# Substitutions in a minibinder against a bacterial four-helix bundle protein

The target is a bacterial four-helix bundle protein.

Target sequence: MEKSKYILLKDLEVYQLARELSKIGWEIYQVFDWETKKIIGFQFIEATDSIGANISEGYKRFHYLDRIKFYYNARASLGEADDHWIELLLERNKTTKEKYLKFKEIAKKLSIKLSNFISAVYKAKEGNK

Starting binder sequence: GLSPEELDSPVFNFAAILNAFQGDPENTPESIARKKEVSRKMIAGLEEELAENAGTTDPERKAIMAKAAKLKRQIQAFLASL

Co-folded model of the target and the binder:
């Protein structure tokens, strides 16, 4: 009961956006035939779901270098999914234009918010004495 | 009780969240409401930690509580500015 008075991972905007992206990614992924899942789908969903996983990991770490490393990994996973996998899926007609555009919209917002959050974490380290 | 590292981790995270709010130019009614809600939660959490650790003689805990008190004042000022 008292745990709800703390800022939980679920209250963090970058995590919320990562979960929205994972939701769209799963909707795209789950309708793939088995061959598509094996060849490209596993890598797509792994990259997409790694974003939130890395944010979660960074938020729970105690030391700055560990925290920032995981947040950088989240940004890299976002780039992998958004710059590469989703583009291949569209090119190979494995997703619809509608779902592709929805994925890109959420990914763009997350990219901006995550970069701002990484800067904010750096500022917290510099201001901590 | 919590170890010093377990006590210090939320204080650092709240500082990062405050910095993110201050660096975020979004000013939609929804964004402002979110900043207010989360700021109130952060203040409440810091107040509870300060109360639970009031009177501690441990130097590490004292230092962390000083950071928590300073951060609380900063979040209060930010909240008032919205």
């Amino acid at each position: 009961m008292e745990k709800s008075k703390y800022i939980l991972l679920k209250d963090l905007e970058v995590y919320q956006l990562a979960r929205e992206l994972s939701k769209i990614g799963w909707e795209i992924y789950q309708v793939f035939d088995w061959e598509t899942k094996k060849i490209i789908g596993f890598q797509f969903i792994e990259a997409t779901d790694s974003i939130g996983a890395n944010i979660s990991e960074g938020y729970k770490r105690f030391h700055y270098l560990d925290r920032i490393k995981f947040y950088y990994n989240a940004r890299a996973s976002l780039g992998e999914a958004d710059d590469h996998w989703i583009e291949l899926l569209l090119e190979r007609n494995k997703t619809t234009k509608e779902k592709y555009l929805k994925f890109k919209e959420i990914a763009k917002k997350l990219s901006i918010k995550l970069s701002n959050f990484i800067s904010a974490v750096y500022k917290a380290k510099e201001g901590n004495k | 009780g919590l170890s010093p590292e377990e006590l210090d981790s939320p204080v650092f995270n709240f500082a990062a969240i405050l910095n993110a709010f201050q660096g975020d130019p979004e000013n939609t009614p929804e964004s402002i409401a979110r900043k207010k809600e989360v700021s109130r939660k952060m203040i409440a959490g810091l107040e509870e930690e300060l109360a639970e650790n009031a009177g501690t003689t441990d130097p590490e805990r004292k230092a962390i509580m000083a950071k928590a008190a300073k951060l609380k004042r900063q979040i209060q000022a930010f909240l008032a500015s919205l």

No binder described here has been made or assayed, and all structures and binding effects are computed predictions.

## 1. N13R/D24Y

Binder N13, in helix 1, hydrogen-bonds to target R67 and the Y59 backbone. Binder loop residue D24 forms a salt bridge with target K113, near the like-charged E13. One would expect this variant to bind far more weakly than the starting design, which remains the current lead. R13 keeps the Y59 bond but places a positive charge beside R67, while Y24 lies against I112 and K113 without a salt bridge. Either change could be responsible.

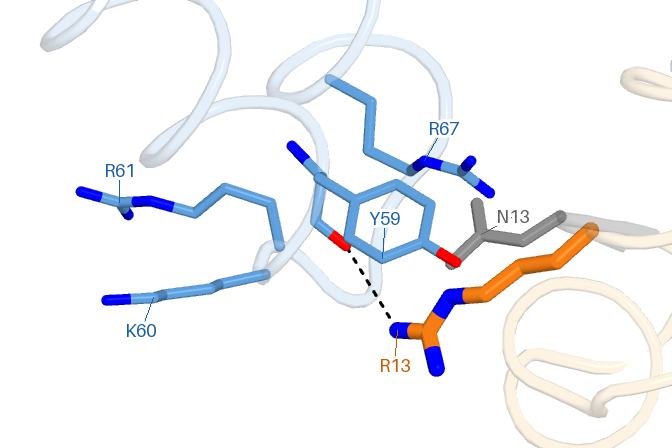
N13R near target Y59 and R67, with the old side chain gray, the new one orange and target residues blue. Throughout, dashed lines are the polar contacts of just the one model drawn; some don't hold up in repeat predictions, and the text doesn't count them.

## 2. K41Q/E49K

In binder helix 2, K41 touches target I7 and pairs with D11, whereas E49 has no steady contact. Predicted binding is preserved, and the lead is unchanged. Q41 retains the I7 contact, and K49 grazes target K5. The lost salt bridge appears dispensable, unless the second substitution compensates.

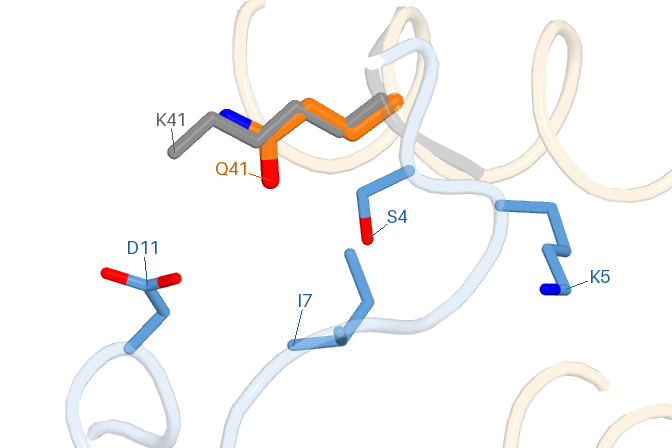
K41Q with target K5, I7 and D11.

## 3. E5M/S9V

Binder E5 and S9, in helix 1, both rest against target F62, and S9 hydrogen-bonds to R67. The variant is predicted to bind about as well as the current lead and is not adopted. Both new side chains touch F62, and M5 also reaches H63. The added nonpolar contact may offset the lost hydrogen bond, or that bond may matter little.

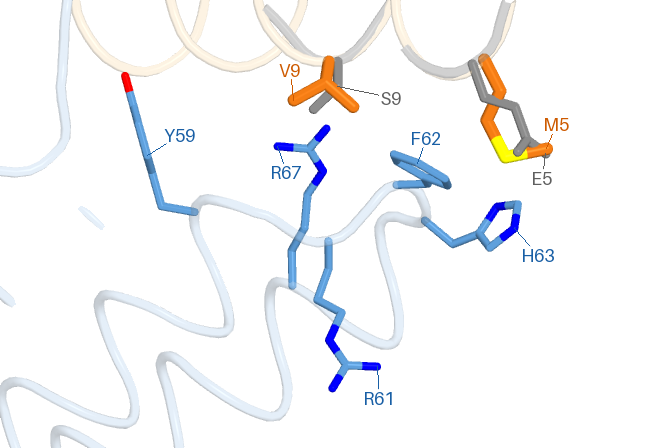
E5M/S9V with target F62, H63 and R67.

## 4. I17L/D24N

Binder I17, in helix 1, sits against target I7 and L12, and D24 pairs with target K113. Predicted binding falls sharply, and both substitutions are dropped. The complex cannot be modelled reliably, so the new contacts are unknown. A reshaped hydrophobic side chain and a lost negative charge are both plausible causes.

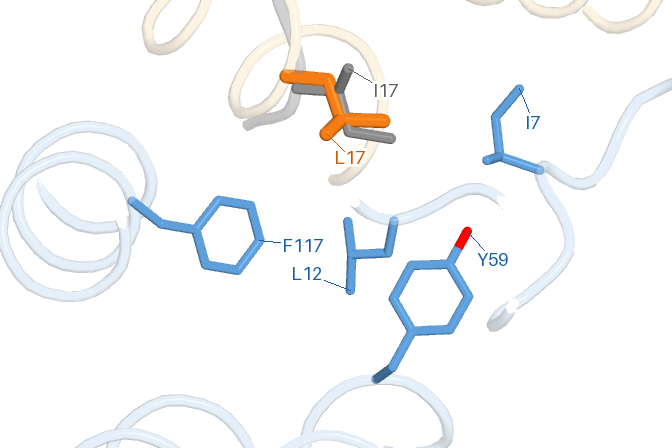
I17L with target I7, L12, Y59 and F117.

## 5. E6M/A16G

In binder helix 1, E6 contacts target F62 and A16 contacts V121. This variant is expected to bind much more weakly than the current lead and is discarded. No dependable binding arrangement emerges. Glycine removes a methyl group and tends to destabilize helices, but its effect cannot be separated from that of E6M.

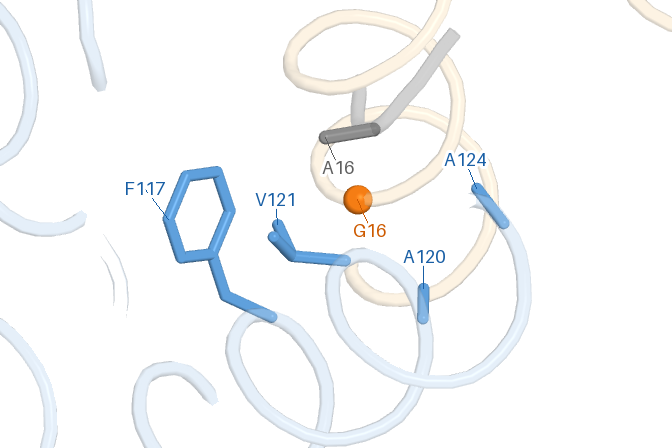
A16G with target F117, A120, V121 and A124.

## 6. E37R

Binder E37, in helix 2, makes no persistent contact with the target. Predicted binding is enhanced, and the variant becomes the current lead. R37 forms a salt bridge with target D11. The gain may come from this pairing, from removing a negative charge near D11, or from both.

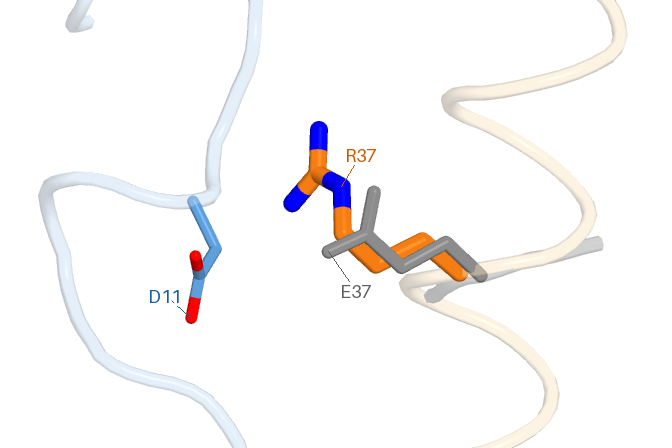
E37R with target D11.

## 7. P10L/R37N

Binder P10, in helix 1, has no steady target contact, while R37 pairs with target D11. The variant is predicted to bind better than the current lead, and both substitutions are carried forward. L10 meets target Y6, and binder E49 gains a hydrogen bond to the same tyrosine. N37 has no lasting contact, so the D11 bridge from this position is not required. Leucine plausibly adds hydrophobic contact and regularizes the helix, although neither substitution is tested alone.

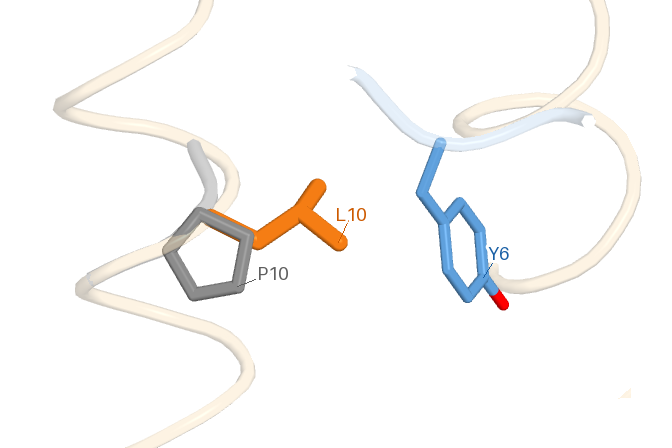
P10L with target Y6.

## 8. S9T

Binder S9 touches target F62 and hydrogen-bonds to R67. The predicted change in binding is downward, so serine stays. T9 keeps both interactions, and the contacts do not explain the loss. Branching alone is an unconvincing cause, since valine was tolerated here alongside E5M in an earlier lead.

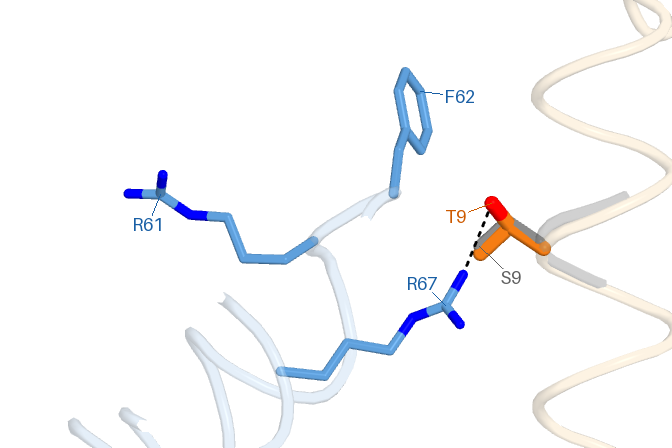
S9T with target R61, F62 and R67.

## 9. F12V/G45W

Binder F12, in helix 1, lies against target R67, V121, A124 and K125. Binder G45, in helix 2, only brushes target Y6. One would expect far weaker binding than with the current lead, and the variant is rejected.

V12 touches only target N128, while W45 contacts target K3, S4, K5 and L8. Binder D8 and E48 gain polar interactions, but binder L10, N13 and I17 lose their packing against target Y6, Y59 and I7, respectively. The smaller residue at 12, the bulkier one at 45, or both may shift the binder out of position.

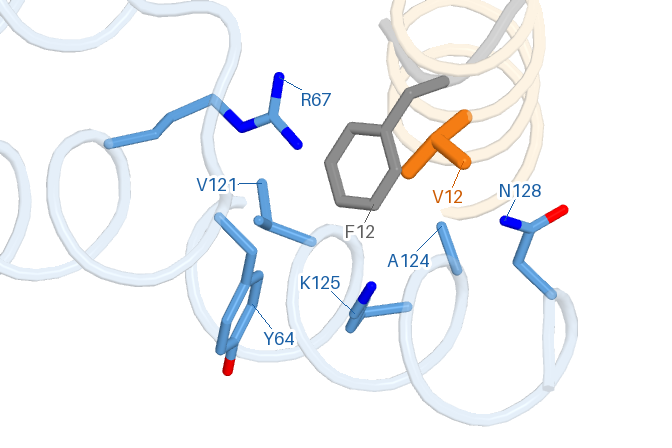
F12V with target R67, V121, A124, K125 and N128.

## 10. E5D

Binder E5 rests on target F62. With aspartate, modelled binding is maintained, and the lead stands. D5 still reaches F62, suggesting that this contact does not need the longer side chain.

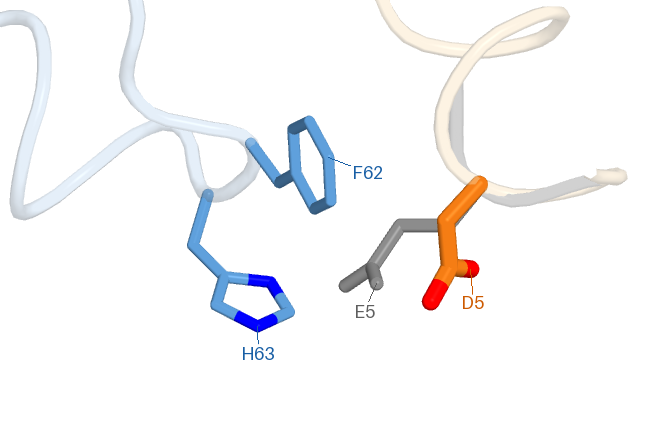
E5D with target F62 and H63.

## 11. E5Y/A16W

Binder E5 and A16 contact target F62 and V121, respectively. The variant is computed to bind worse than the current lead and is not retained. Y5 stays on F62, while W16 spreads across target Y64, R67, I68, Y71, F117, A120 and V121 and hydrogen-bonds to the F117 backbone.

However, binder S9 and F12 lose their interactions with R67, and binder N13 loses its bond to the Y59 backbone. Tryptophan may displace helix 1, though a contribution from E5Y is not excluded.

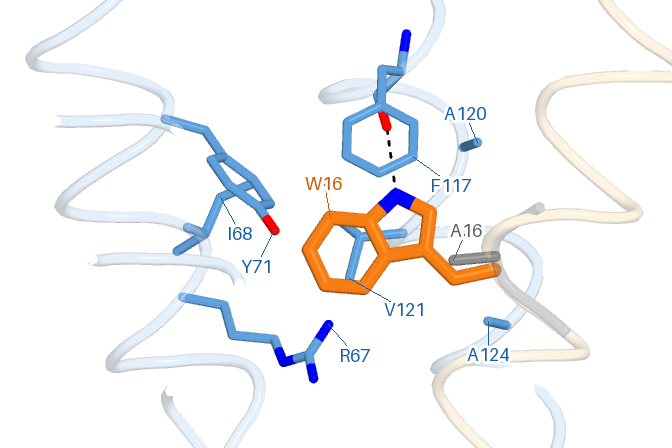
A16W with target R67, I68, Y71, F117, A120 and V121.

## 12. E5M

This substitution at binder E5, beside target F62, is now made alone. Predicted binding shows no clear shift, and glutamate is kept. M5 maintains the F62 contact, so position 5 appears to need neither a charge nor a particular length.

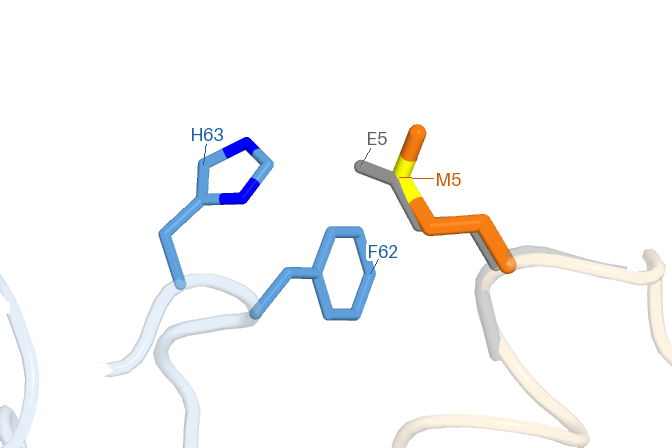
E5M with target F62 and H63.

## 13. F12S

The ring of binder F12 spans target R67, V121, A124 and K125. The serine variant is expected to bind more weakly than the current lead and is set aside. S12 hydrogen-bonds to R67 but gives up the ring's packing, and the bonds from binder S9 to R67 and from binder N13 to the Y59 backbone disappear. A small polar group seemingly cannot replace this broad nonpolar surface.

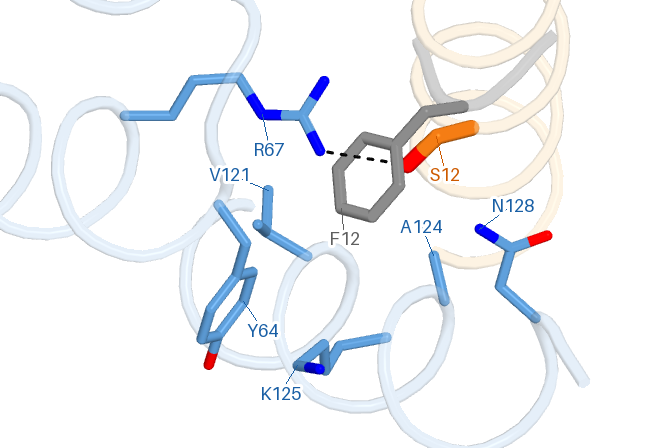
F12S with target R67, V121, A124 and K125.

## 14. A16I

The methyl group of binder A16 touches target V121. With isoleucine, predicted binding is diminished, so alanine remains. I16 additionally reaches F117 and A120, but binder F12 loses V121 and binder N13 loses the Y59 backbone bond. As with tryptophan, extra bulk appears to disturb neighboring contacts.

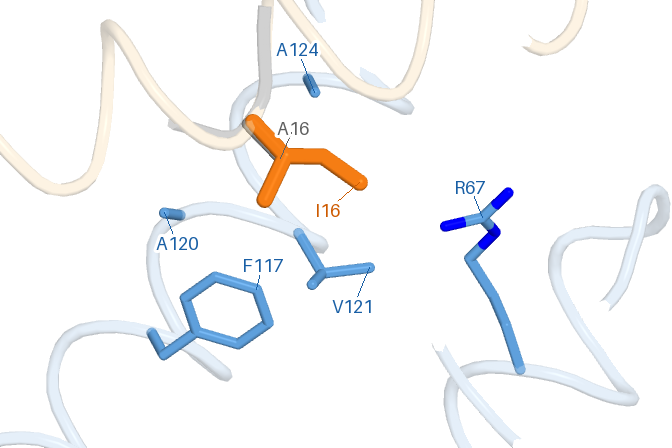
A16I with target F117, A120 and V121.

## 15. E26H

In the current lead, binder loop residue E26 forms salt bridges with target K109 and K113, near E13. The variant is predicted to bind worse and is not carried forward. H26 makes only marginal contact with K113. Attraction to the lysines likely outweighs any repulsion from E13, and a largely neutral histidine cannot supply it.

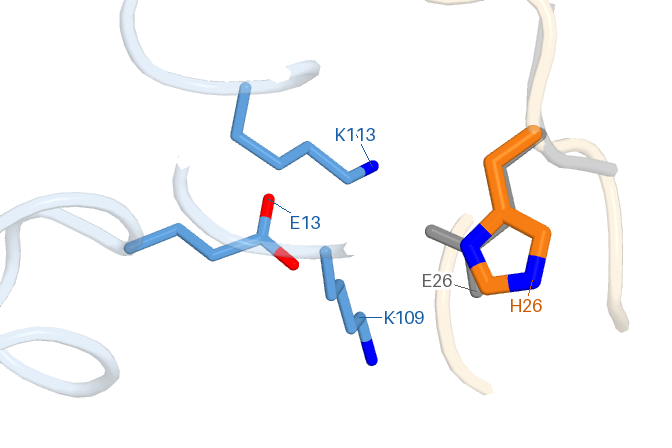
E26H with target E13, K109 and K113.

## 16. A16Q

Glutamine replaces binder A16, next to target V121. Predicted binding declines, leaving the lead in place. Q16 hydrogen-bonds to target R67 and touches F117, A120 and V121. Binder S9 and F12 lose R67, and binder N13 still bonds to Y59 but no longer to its backbone. Since polar and nonpolar replacements fare similarly, size is the likely constraint.

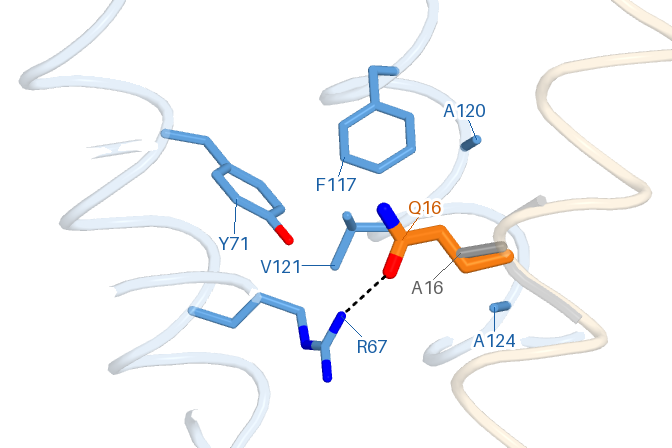
A16Q with target R67, F117, A120 and V121.

## 17. D24T

Binder D24, which pairs with target K113, is here replaced alone. One would expect much weaker binding than with the current lead, so aspartate is retained. T24 touches target N116 instead, and binder E26 loses its bridge to K109. The aspartate may both supply charge and position the loop, consistent with the large predicted losses of the variants containing D24Y and D24N.

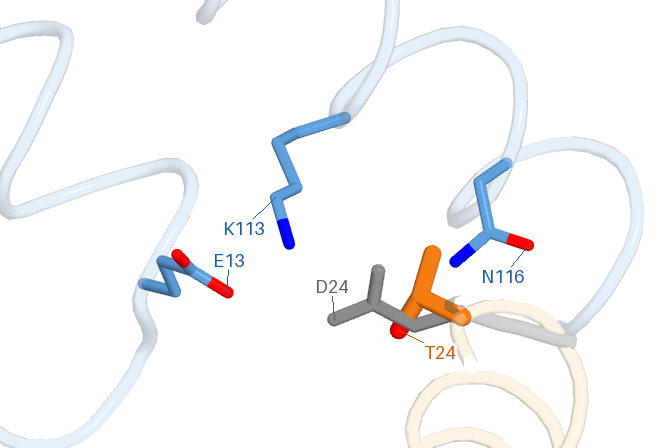
D24T with target E13, K113 and N116.

## 18. K67Y

Binder K67, in helix 3, only skims target N128. Predicted binding is essentially unchanged, and the substitution is not adopted. Y67 lies against N128, but this peripheral contact apparently adds little.

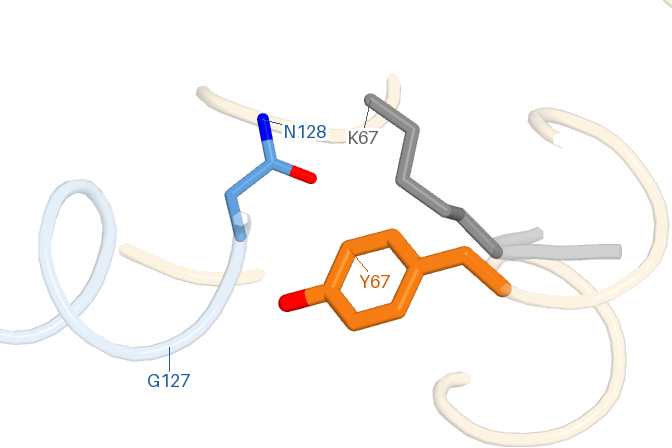
K67Y with target G127 and N128.

## 19. F12W

Tryptophan replaces binder F12, which contacts target R67, V121, A124 and K125. The variant is expected to bind worse than the current lead and is dropped. W12 retains only A124 and K125. Binder S9 loses its bond to R67, and binder N13 again bonds to Y59 without engaging the backbone. Since smaller residues also fare poorly, the site seems to select for the shape of phenylalanine.

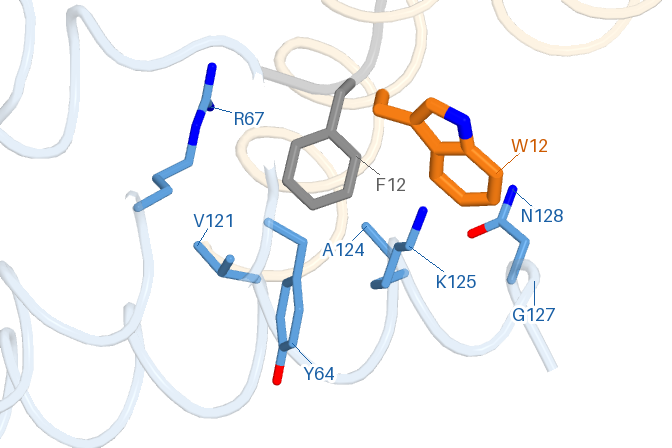
F12W with target R67, V121, A124 and K125.

## Final design and what the predictions favor

The best design is variant 7, which differs from the start by P10L/E37N and is predicted to bind far better, with a confidently modelled interface.

Final binder sequence: GLSPEELDSLVFNFAAILNAFQGDPENTPESIARKKNVSRKMIAGLEEELAENAGTTDPERKAIMAKAAKLKRQIQAFLASL

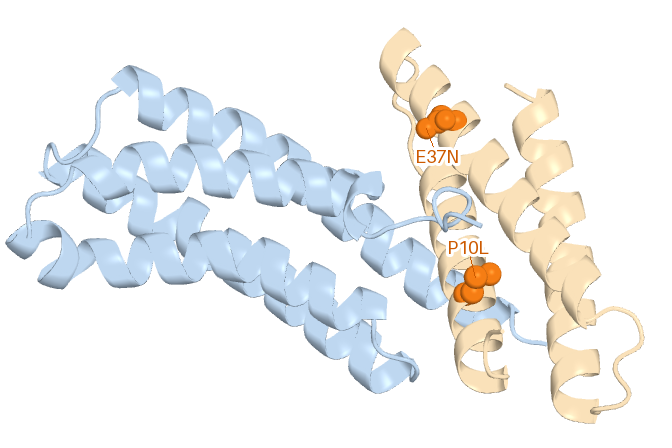
The final complex, with the target pale blue, the binder pale orange and the side chains that differ from the start as orange spheres.

The predictions favor a closely fitted helix 1, with phenylalanine at binder position 12 against target R67, V121, A124 and K125, and alanine at 16 against V121. Serine is preferred to threonine at 9. Evidence from paired substitutions also supports asparagine at 13 beside target Y59, isoleucine at 17 against I7 and L12, and leucine at 10 against Y6.

The binder loop is best kept acidic, with D24 and E26 facing the target's K109 and K113 patch. At binder position 37, near target D11, the favored designs carry arginine or asparagine in place of glutamate. Binder positions 5 and 67 tolerate change without predicted gain.

The changes to avoid are neutralizing the loop's acidic residues, resizing position 12, enlarging position 16 and, less certainly, placing a positive charge beside target R67. Additional contacts bring no predicted benefit here when they displace those already made by helix 1.